The target is a thioesterase family protein from Erysipelotrichaceae.

Target sequence: MELYSVIYRTVEAENLAMVMKSGDLPVLATPQMIAWMEEASCKIAQTKEGYNTVGISMNVSHDAPSPLHARIRIVSHLLEVQGKIYTFEVSAYCGDTCIGKGVHKRAAVNRERFMAKLN

Starting antibody Fv, numbered sequentially along each chain: VH: EVQLVESGAEVVKPGASVKMSCKASGYTFTDYWMHWIKQTPGQGLEWIGAIKPGDGLFSYTQKFKVKATLTSDKSSSTAYMQLSSLTSEDSAVYFCARGYESFKYSGDYWGQGTSVTVSS VL: DIVMTQSPASLTVSLGQRATISCRASKSVIHLDDNELHWYQQRPGQPPKLLIYLASKLASGVPARFNGSGSGTDFTLNIHPVEEEDAATYYCQHAHLPSYTFGSGTKLEIK

Here is the predicted structure of the unmutated complex.
């Protein structure tokens, strides 16, 4: 069984490690790649009215640098839904090169109940 | 009124490919999943996969991951399924069905079916 | 994947009586407190038609003589009173991410 989300993003100045303060070089920031992986995962983490998913873990490697204006393809593959827990295989590509990959988990939460805990 | 109109019957040779269509009307095409289901005579219903038009979302059963390719065209509100490397086991009626978001994979409207006959 | 077991395979019921069709899932179909289990009717020569969604909710335009019940792994479709137009094959269907499985079907005949 295969459920996928694919999104495309271009590395812009605001996505660079030196700009995001996650490093000193003008290359795609690791946290930005991770944010795109999470975004792709959200698209296939469907729930029901009154529920949202929240990220609970992200275990990925950033295996290759990408320069300004690189076109990045982000893929999320839903592996398993067990109770409230969604497990995704996430990856990112520049051309044919896998630039990062790993595992992401999200939990379905009742929006009202979840936000009430913050008070 | 929601309608799904499928392309006409196909008679094809083993090893060929066929591409069938499902034209949607009466609703916002990009708001719903489009499912494809196989029905073999004397057998039940078998889910092939689904695509959500324009969103980069898709799903396939492992059995059909290589056999079937699902695409869509937002400008014509048409979903497509291509079946490749056809054998006699692919002879069946193929339905498209709309899936509502809150009832994921629930087929609330169905096409009339496309009959595919693979004959040598 | 979840296996859906439907019984009986066929059933003959007198006009006006009750028809009962069972569906069992190999594991729970509950997701966020909903039973993600649906029922379809398919009359000869027609596409399937949604009857019941989320185990017990009637689809639009479906008569009240159709009733769905059950939770978790065991589900029942009841038709009472059975009418001539109810002669069809009935399918249960599990549709929970990342799985989508139909039962094998139950053919209902009216005598």
């Amino acid at each position: 069984m295969e459920l996928y989300s694919v999104i495309y993003r271009t590395v812009e100045a605001e996505n660079l490690a030196m700009v995001m303060k996650s490093g000193d070089l003008p290359v795609l920031a690791t946290p930005q790649m991770i944010a795109w992986m999470e975004e792709a995962s959200c698209k296939i983490a469907q729930t029901k009215e009154g529920y949202n998913t929240v990220g609970i873990s992200m275990n990925v490697s950033h295996d290759a640098p990408s320069p300004l204006h690189a076109r990045i393809r982000i893929v999320s593959h839903l592996l398993e839904v067990q109770g409230k827990i969604y497990t995704f295989e996430v990856s990112a590509y520049c051309g044919d090169t896998c630039i990062g990959k790993g595992v992401h988990k999200r939990a379905a939460v009742n929006r009202e109940r979840f936000m009430a805990k913050l008070n | 009124e929601v309608q799904l109109v499928e392309s006409g019957a196909e008679v094809v040779k083993p090893g060929a490919s066929v591409k069938m269509s499902c034209k949607a009307s009466g609703y916002t095409f990009t708001d719903y999943w489009m499912h494809w289901i196989k029905q073999t005579p004397g057998q039940g219903l078998e889910w092939i996969g689904a695509i959500k038009p324009g969103d980069g979302l898709f799903s396939y059963t492992q059995k059909f991951k290589v056999k079937a390719t699902l695409t869509s065209d937002k400008s014509s509100s048409t979903a497509y399924m291509q079946l490749s490397s056809l054998t006699s086991e692919d002879s069946a009626v193929y339905f498209c069905a709309r899936g509502y978001e809150s009832f994921k994979y629930s087929g609330d409207y169905w096409g009339q079916g496309t009959s595919v006959t693979v004959s040598s | 994947d979840i296996v859906m077991t439907q019984s009986p395979a066929s059933l003959t019921v007198s006009l006006g009586q009750r028809a009962t069709i069972s569906c069992r899932a190999s594991k729970s179909v509950i997701h966020l407190d909903d039973n993600e289990l649906h029922w379809y009717q398919q009359r000869p020569g027609q596409p399937p038609k949604l009857l019941i969604y989320l185990a017990s909710k009637l689809a639009s335009g479906v008569p009240a003589r159709f009733n769905g019940s059950g939770s978790g792994t065991d589900f029942t479709l009841n038709i009472h009173p059975v009418e001539e137009e109810d002669a069809a094959t009935y399918y249960c269907q599990h549709a929970h991410l990342p799985s989508y499985t139909f039962g094998s079907g139950t053919k209902l005949e009216i005598k």

All structures and binding effects here are predictions, obtained by evaluating computer-modelled interfaces rather than by measurement.

## Trial 1: Light 32

What does the swap light L32W do in CDR-L1? The variant underperforms the starting design in silico. Leucine lies against target T47, K48, Y51 and A108, with a backbone hydrogen bond to K48. Tryptophan yields no reliable model of the complex, so crowding is only a guess. The starting design remains the incumbent.

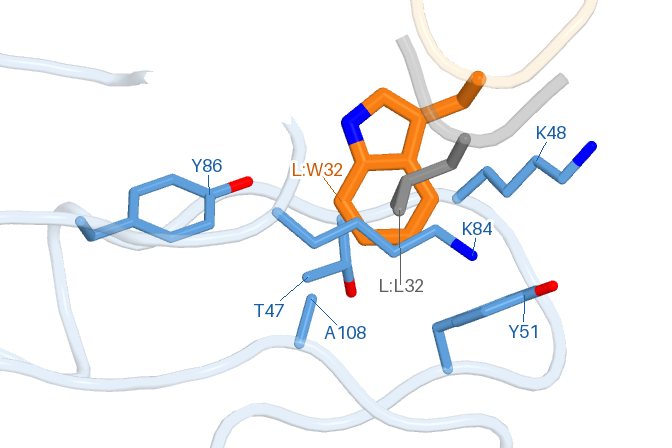
Light L32W near target T47, K48 and Y51, with the old side chain gray, the new one orange and target residues blue. The close-ups each come from a single predicted structure, whose polar contacts are dashed; only those that persist from model to model count as bonds in the text.

## Trial 2: Heavy 57

How does heavy L57A fare in CDR-H2? It is expected to be a stronger binder and becomes the incumbent. Leucine rests on target S5, in a strand, and K43 and I44, in a helix; alanine only grazes these and Y4. Heavy G56, F58 and Y60 pair backbone to backbone with that strand, and a smaller side chain may let this pairing settle.

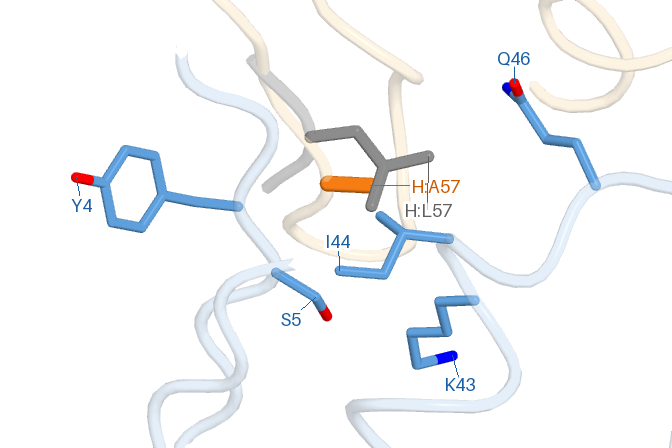
Heavy L57A beside target Y4, S5, K43 and I44.

## Trial 3: Light 32 again

With heavy A57 in place, what comes of light L32W? It underperforms the incumbent in silico. Tryptophan keeps leucine's contacts, which now include target K84, and adds Y86, but light H31 loses its hydrogen bond to Y86. The large ring may gain surface at its neighbour's expense.

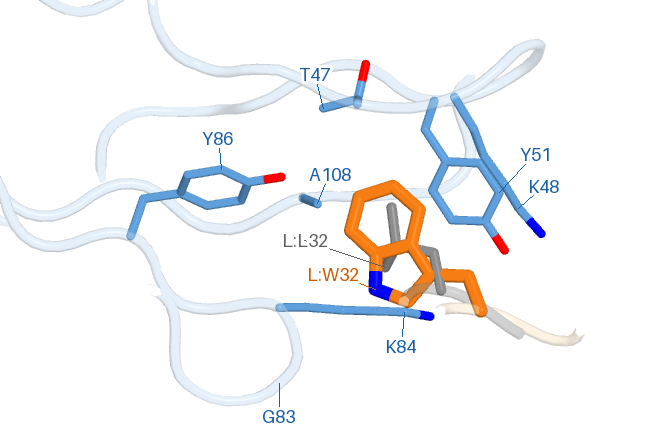
Light L32W among target T47, K48, Y51, K84 and Y86.

## Trial 4: Heavy 59

Does heavy S59R suit CDR-H2? The result is expected to be a weaker binder. Serine hydrogen-bonds to the backbone of target E2 and touches L3. Arginine keeps L3 but bonds to Q46 instead, where heavy K104 replaces heavy F103 as a contact. A long, charged side chain may fit poorly beside the hydrophobic L3.

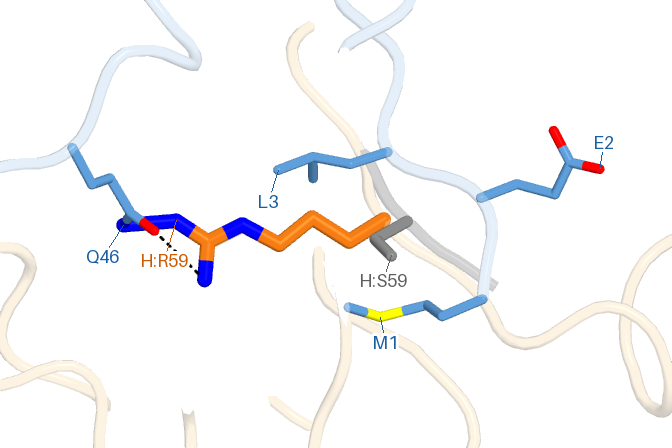
Heavy S59R with target E2, L3 and Q46.

## Trial 5: Both CDR3 loops

What about heavy K104E + light P98W? The pair underperforms in silico by a wide margin. Lysine skims target Q46, T47 and K48, and glutamate only K48, forming no salt bridge. Tryptophan leans on target L3, whereas proline brushed M1 and L79.

Heavy K65 gains a salt bridge to target E2, but the heavy W47–target M1, heavy F58–target V6 and light H31–target Y86 contacts disappear. Such scattered changes suggest a shifted binder, though neither swap can be singled out.

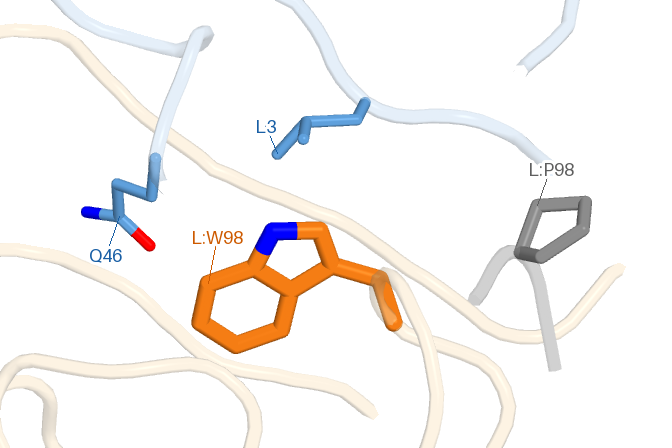
Light P98W near target L3 and Q46, with the old binder laid onto the new pose.

## Trial 6: Heavy 59 and light 98

Where does heavy S59A + light P98L lead? It outperforms the incumbent in silico, and both swaps carry forward. Alanine gives up the hydrogen bond to target E2 but still touches L3. Leucine reaches target L78 and E80, while light H96 gains V81 and light L97 gains Y86. Closer nonpolar contact along these strands plausibly outweighs the lost hydrogen bonds, which include light H31's to Y86. Each swap's share is unknown.

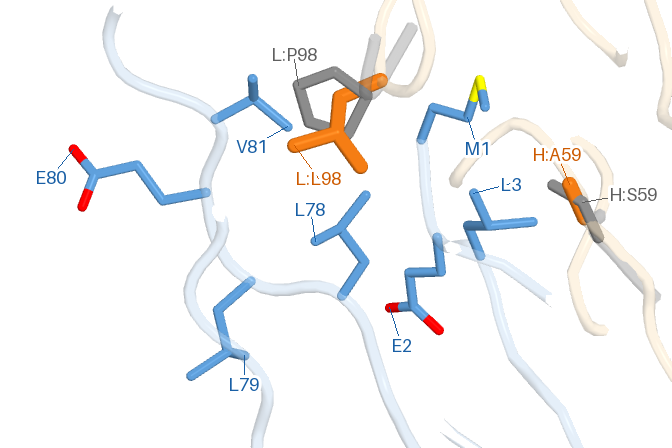
Light P98L and heavy S59A with target E2, L3, L78 and E80.

## Trial 7: Light 31 and 32

How does CDR-L1 respond to light H31V + L32F? A weaker binder is expected. Histidine touches target V81 and hydrogen-bonds to the backbone of G83; valine, shorter and nonpolar, holds no lasting contact. Phenylalanine adds target Y86 to leucine's partners, but light H96 loses V81. Either swap could be responsible.

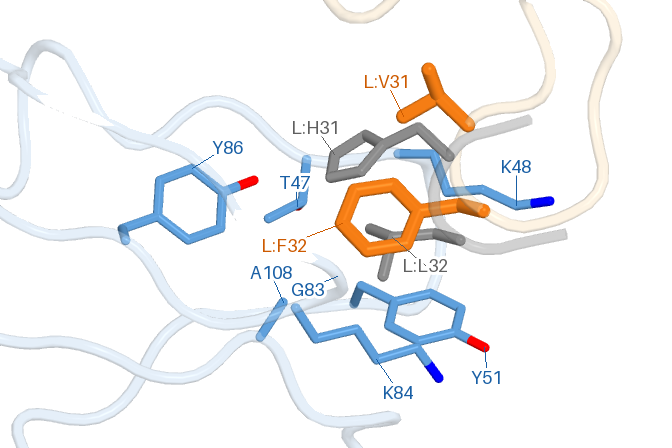
Light L32F and H31V near target K48, G83, K84 and Y86.

## Trial 8: Heavy 57 and 59

What follows from heavy A57I + A59S? This design underperforms in silico. Isoleucine presses against target K43 and I44, which alanine only grazed. Serine restores the hydrogen bond to target E2, and light H31 regains its bond to Y86. These added contacts do not explain the result, although bulk at heavy 57 would be a cost consistent with trial 2.

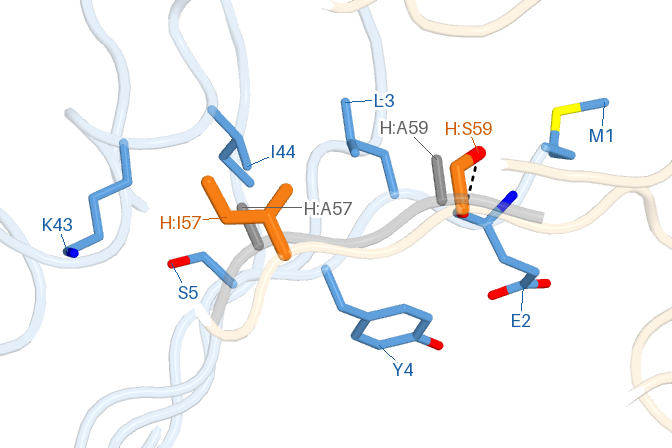
Heavy A57I and A59S beside target E2, L3, K43 and I44.

## Trial 9: Heavy 57 and 103

How does heavy A57F + F103Y compare? It is expected to be a much weaker binder. In the incumbent, A57 sits lightly between the target's strand and helix, and F103, in CDR-H3, covers target M1 and L3. The variant cannot be docked reliably. A ring at 57 may be too big, but a new hydroxyl in hydrophobic surroundings at 103 could also matter.

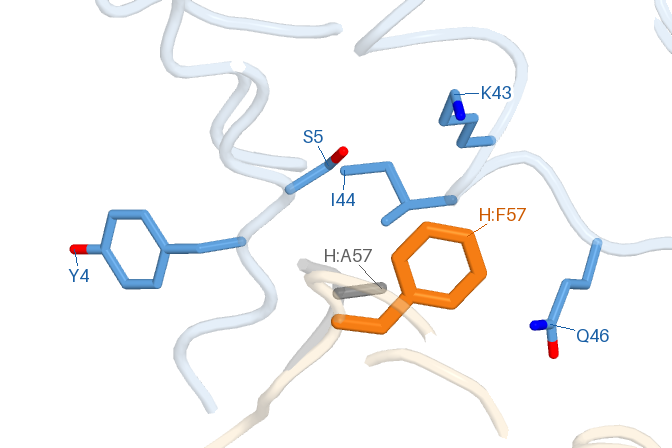
Heavy A57F near target Y4, S5, K43 and I44.

## Trial 10: Heavy 102 and 104

What happens to CDR-H3 with heavy S102P + K104G? In silico, the pair underperforms. Serine brushes target Q46, and proline brushes T47 and E49 as well. Glycine loses lysine's faint contact with T47 and K48. Light H31 also lets go of target V81, and light L32 of T47. Both swaps alter backbone flexibility, so a reshaped loop may be disturbing its neighbours.

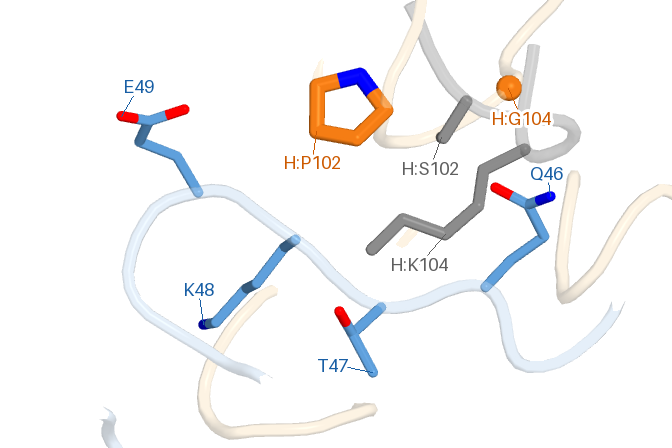
Heavy S102P and K104G along target Q46, T47, K48 and E49.

## Trial 11: Light 32 alone

What does light L32F do by itself? It too is expected to be a weaker binder. Phenylalanine adds target Y51 and Y86, yet light H31 loses both V81 and its bond to G83. As with tryptophan, an aromatic ring here appears to disturb the adjacent histidine.

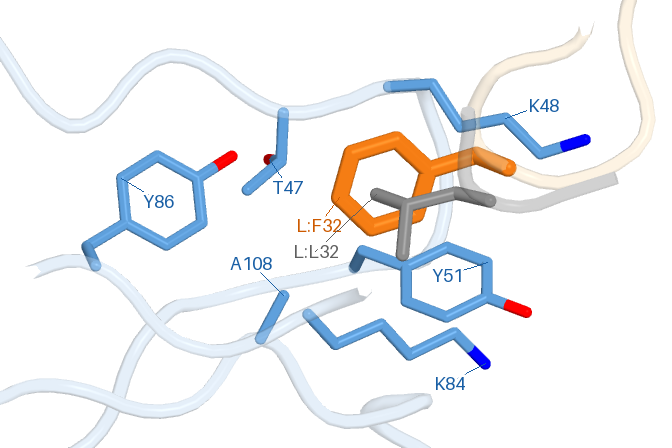
Light L32F among target K48, Y51, K84 and Y86.

## Trial 12: Light 97

How does CDR-L3 take light L97P? The swap outperforms in silico, giving a new incumbent. Leucine touches target L3, Q46, L78, V81 and Y86; proline keeps only V81. Light H31 trades V81 and G83 for a hydrogen bond to Y86, and light H96 leaves V81. The contacts alone do not explain the gain, but proline may hold the loop in a favorable shape.

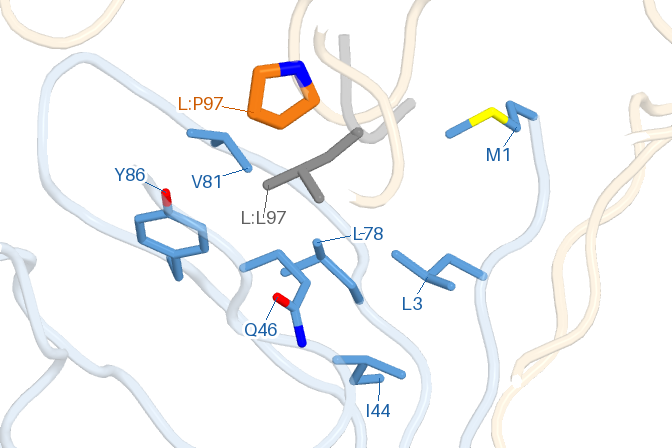
Light L97P with target L3, L78, V81 and Y86.

## Trial 13: Heavy 33 and light 100

What is the effect of heavy W33L + light Y100I? The combination underperforms the incumbent in silico. In CDR-H1, tryptophan reaches target L3, while leucine finds no stable partner. Isoleucine keeps tyrosine's contact with target M1, and light L98 gains V81 and a backbone bond to M1. Losing the broad ring against L3 is a plausible cost, though it is not tested alone.

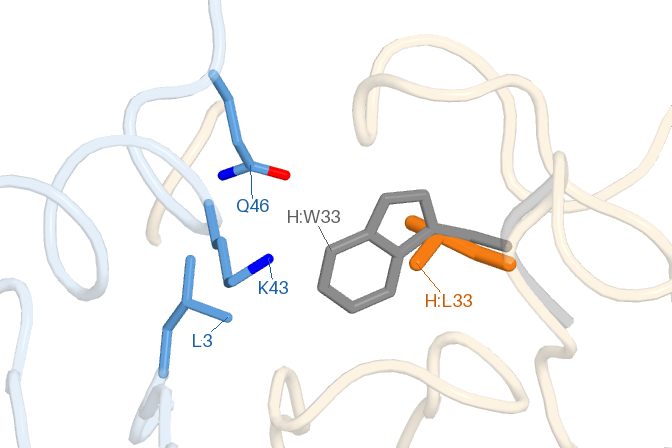
Heavy W33L near target L3, K43 and Q46.

## Trial 14: Light 98

Does light L98E suit its surroundings? It is expected to be a weaker binder. Leucine nestles among target M1, L3, L78 and E80. Glutamate leaves them all to touch V81 and hydrogen-bond to its backbone. A negative charge probably sits poorly on a largely hydrophobic patch bordered by the acidic E80.

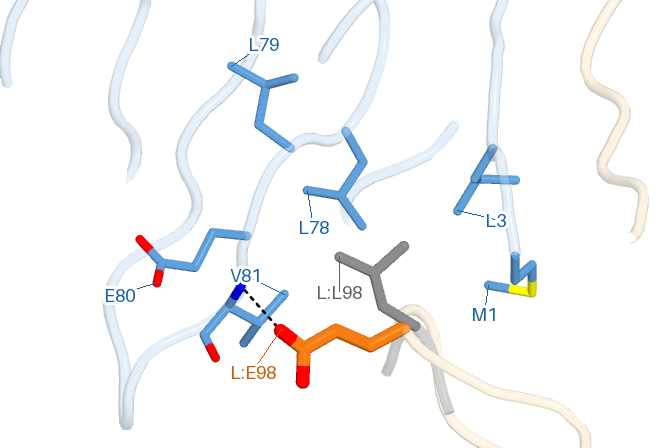
Light L98E with target M1, L3, L78, E80 and V81.

## Trial 15: Heavy 56 and light 32

What does heavy G56L + light L32I bring? A stronger binder is expected, and both swaps are kept. Leucine at 56 preserves glycine's backbone bond to target V6 and adds side-chain contact with V6 and Y8. Heavy D55 gains a salt bridge to target K43, and heavy Y60 meets Y4. Isoleucine at 32 retains the earlier contacts except target A108. The new hydrophobic cover could explain the gain, but the two effects cannot be separated.

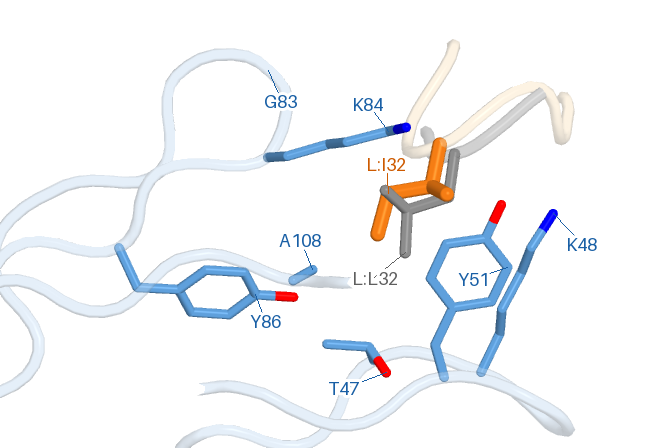
Light L32I among target T47, K48, Y51 and K84.

## What this target wants

The best design carries heavy G56L + L57A + S59A and light L32I + L97P + P98L. It is expected to be a far stronger binder than the start, and its interface is modelled with confidence.

Final sequence: VH: EVQLVESGAEVVKPGASVKMSCKASGYTFTDYWMHWIKQTPGQGLEWIGAIKPGDLAFAYTQKFKVKATLTSDKSSSTAYMQLSSLTSEDSAVYFCARGYESFKYSGDYWGQGTSVTVSS VL: DIVMTQSPASLTVSLGQRATISCRASKSVIHIDDNELHWYQQRPGQPPKLLIYLASKLASGVPARFNGSGSGTDFTLNIHPVEEEDAATYYCQHAHPLSYTFGSGTKLEIK

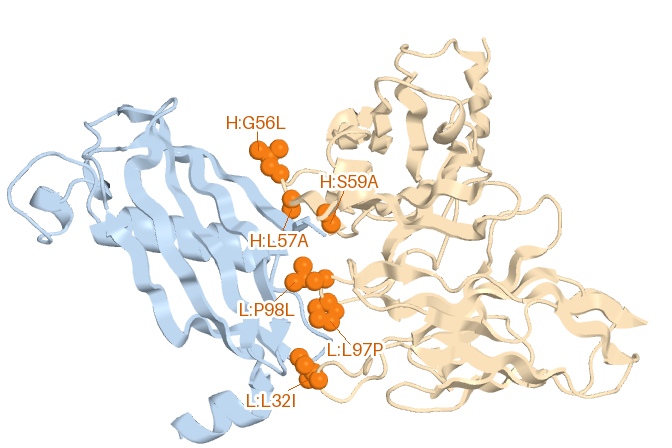
The final complex, with the target pale blue, the binder pale orange and side chains that differ from the start as orange spheres.

The predictions favor backbone pairing of heavy 56, 58 and 60 with target V6, Y4 and E2, with leucine at heavy 56 covering V6 and Y8 and small side chains at heavy 57 and 59. Around target M1 and L3, the best design retains the aromatic heavy W33, W47 and F103 and light Y100. Proline is favored at light 97, against target V81, and leucine at light 98, against L3, L78 and E80.

At target T47 and K48, the models favor a medium aliphatic side chain at light 32. Polar contacts complete the interface: light H31 with target Y86, light D34 with K48, heavy D55 with K43, and heavy K104 with the T47 backbone.

The predictions argue against aromatic rings at light 32, bulk at heavy 57, arginine at heavy 59 and glutamate at light 98. Replacing heavy W33, heavy K104 or light H31 also looks unfavorable, though only from combined swaps. Extra contacts are an unreliable guide here, since both heavy L57A and light L97P touch less of the target yet improve predicted binding.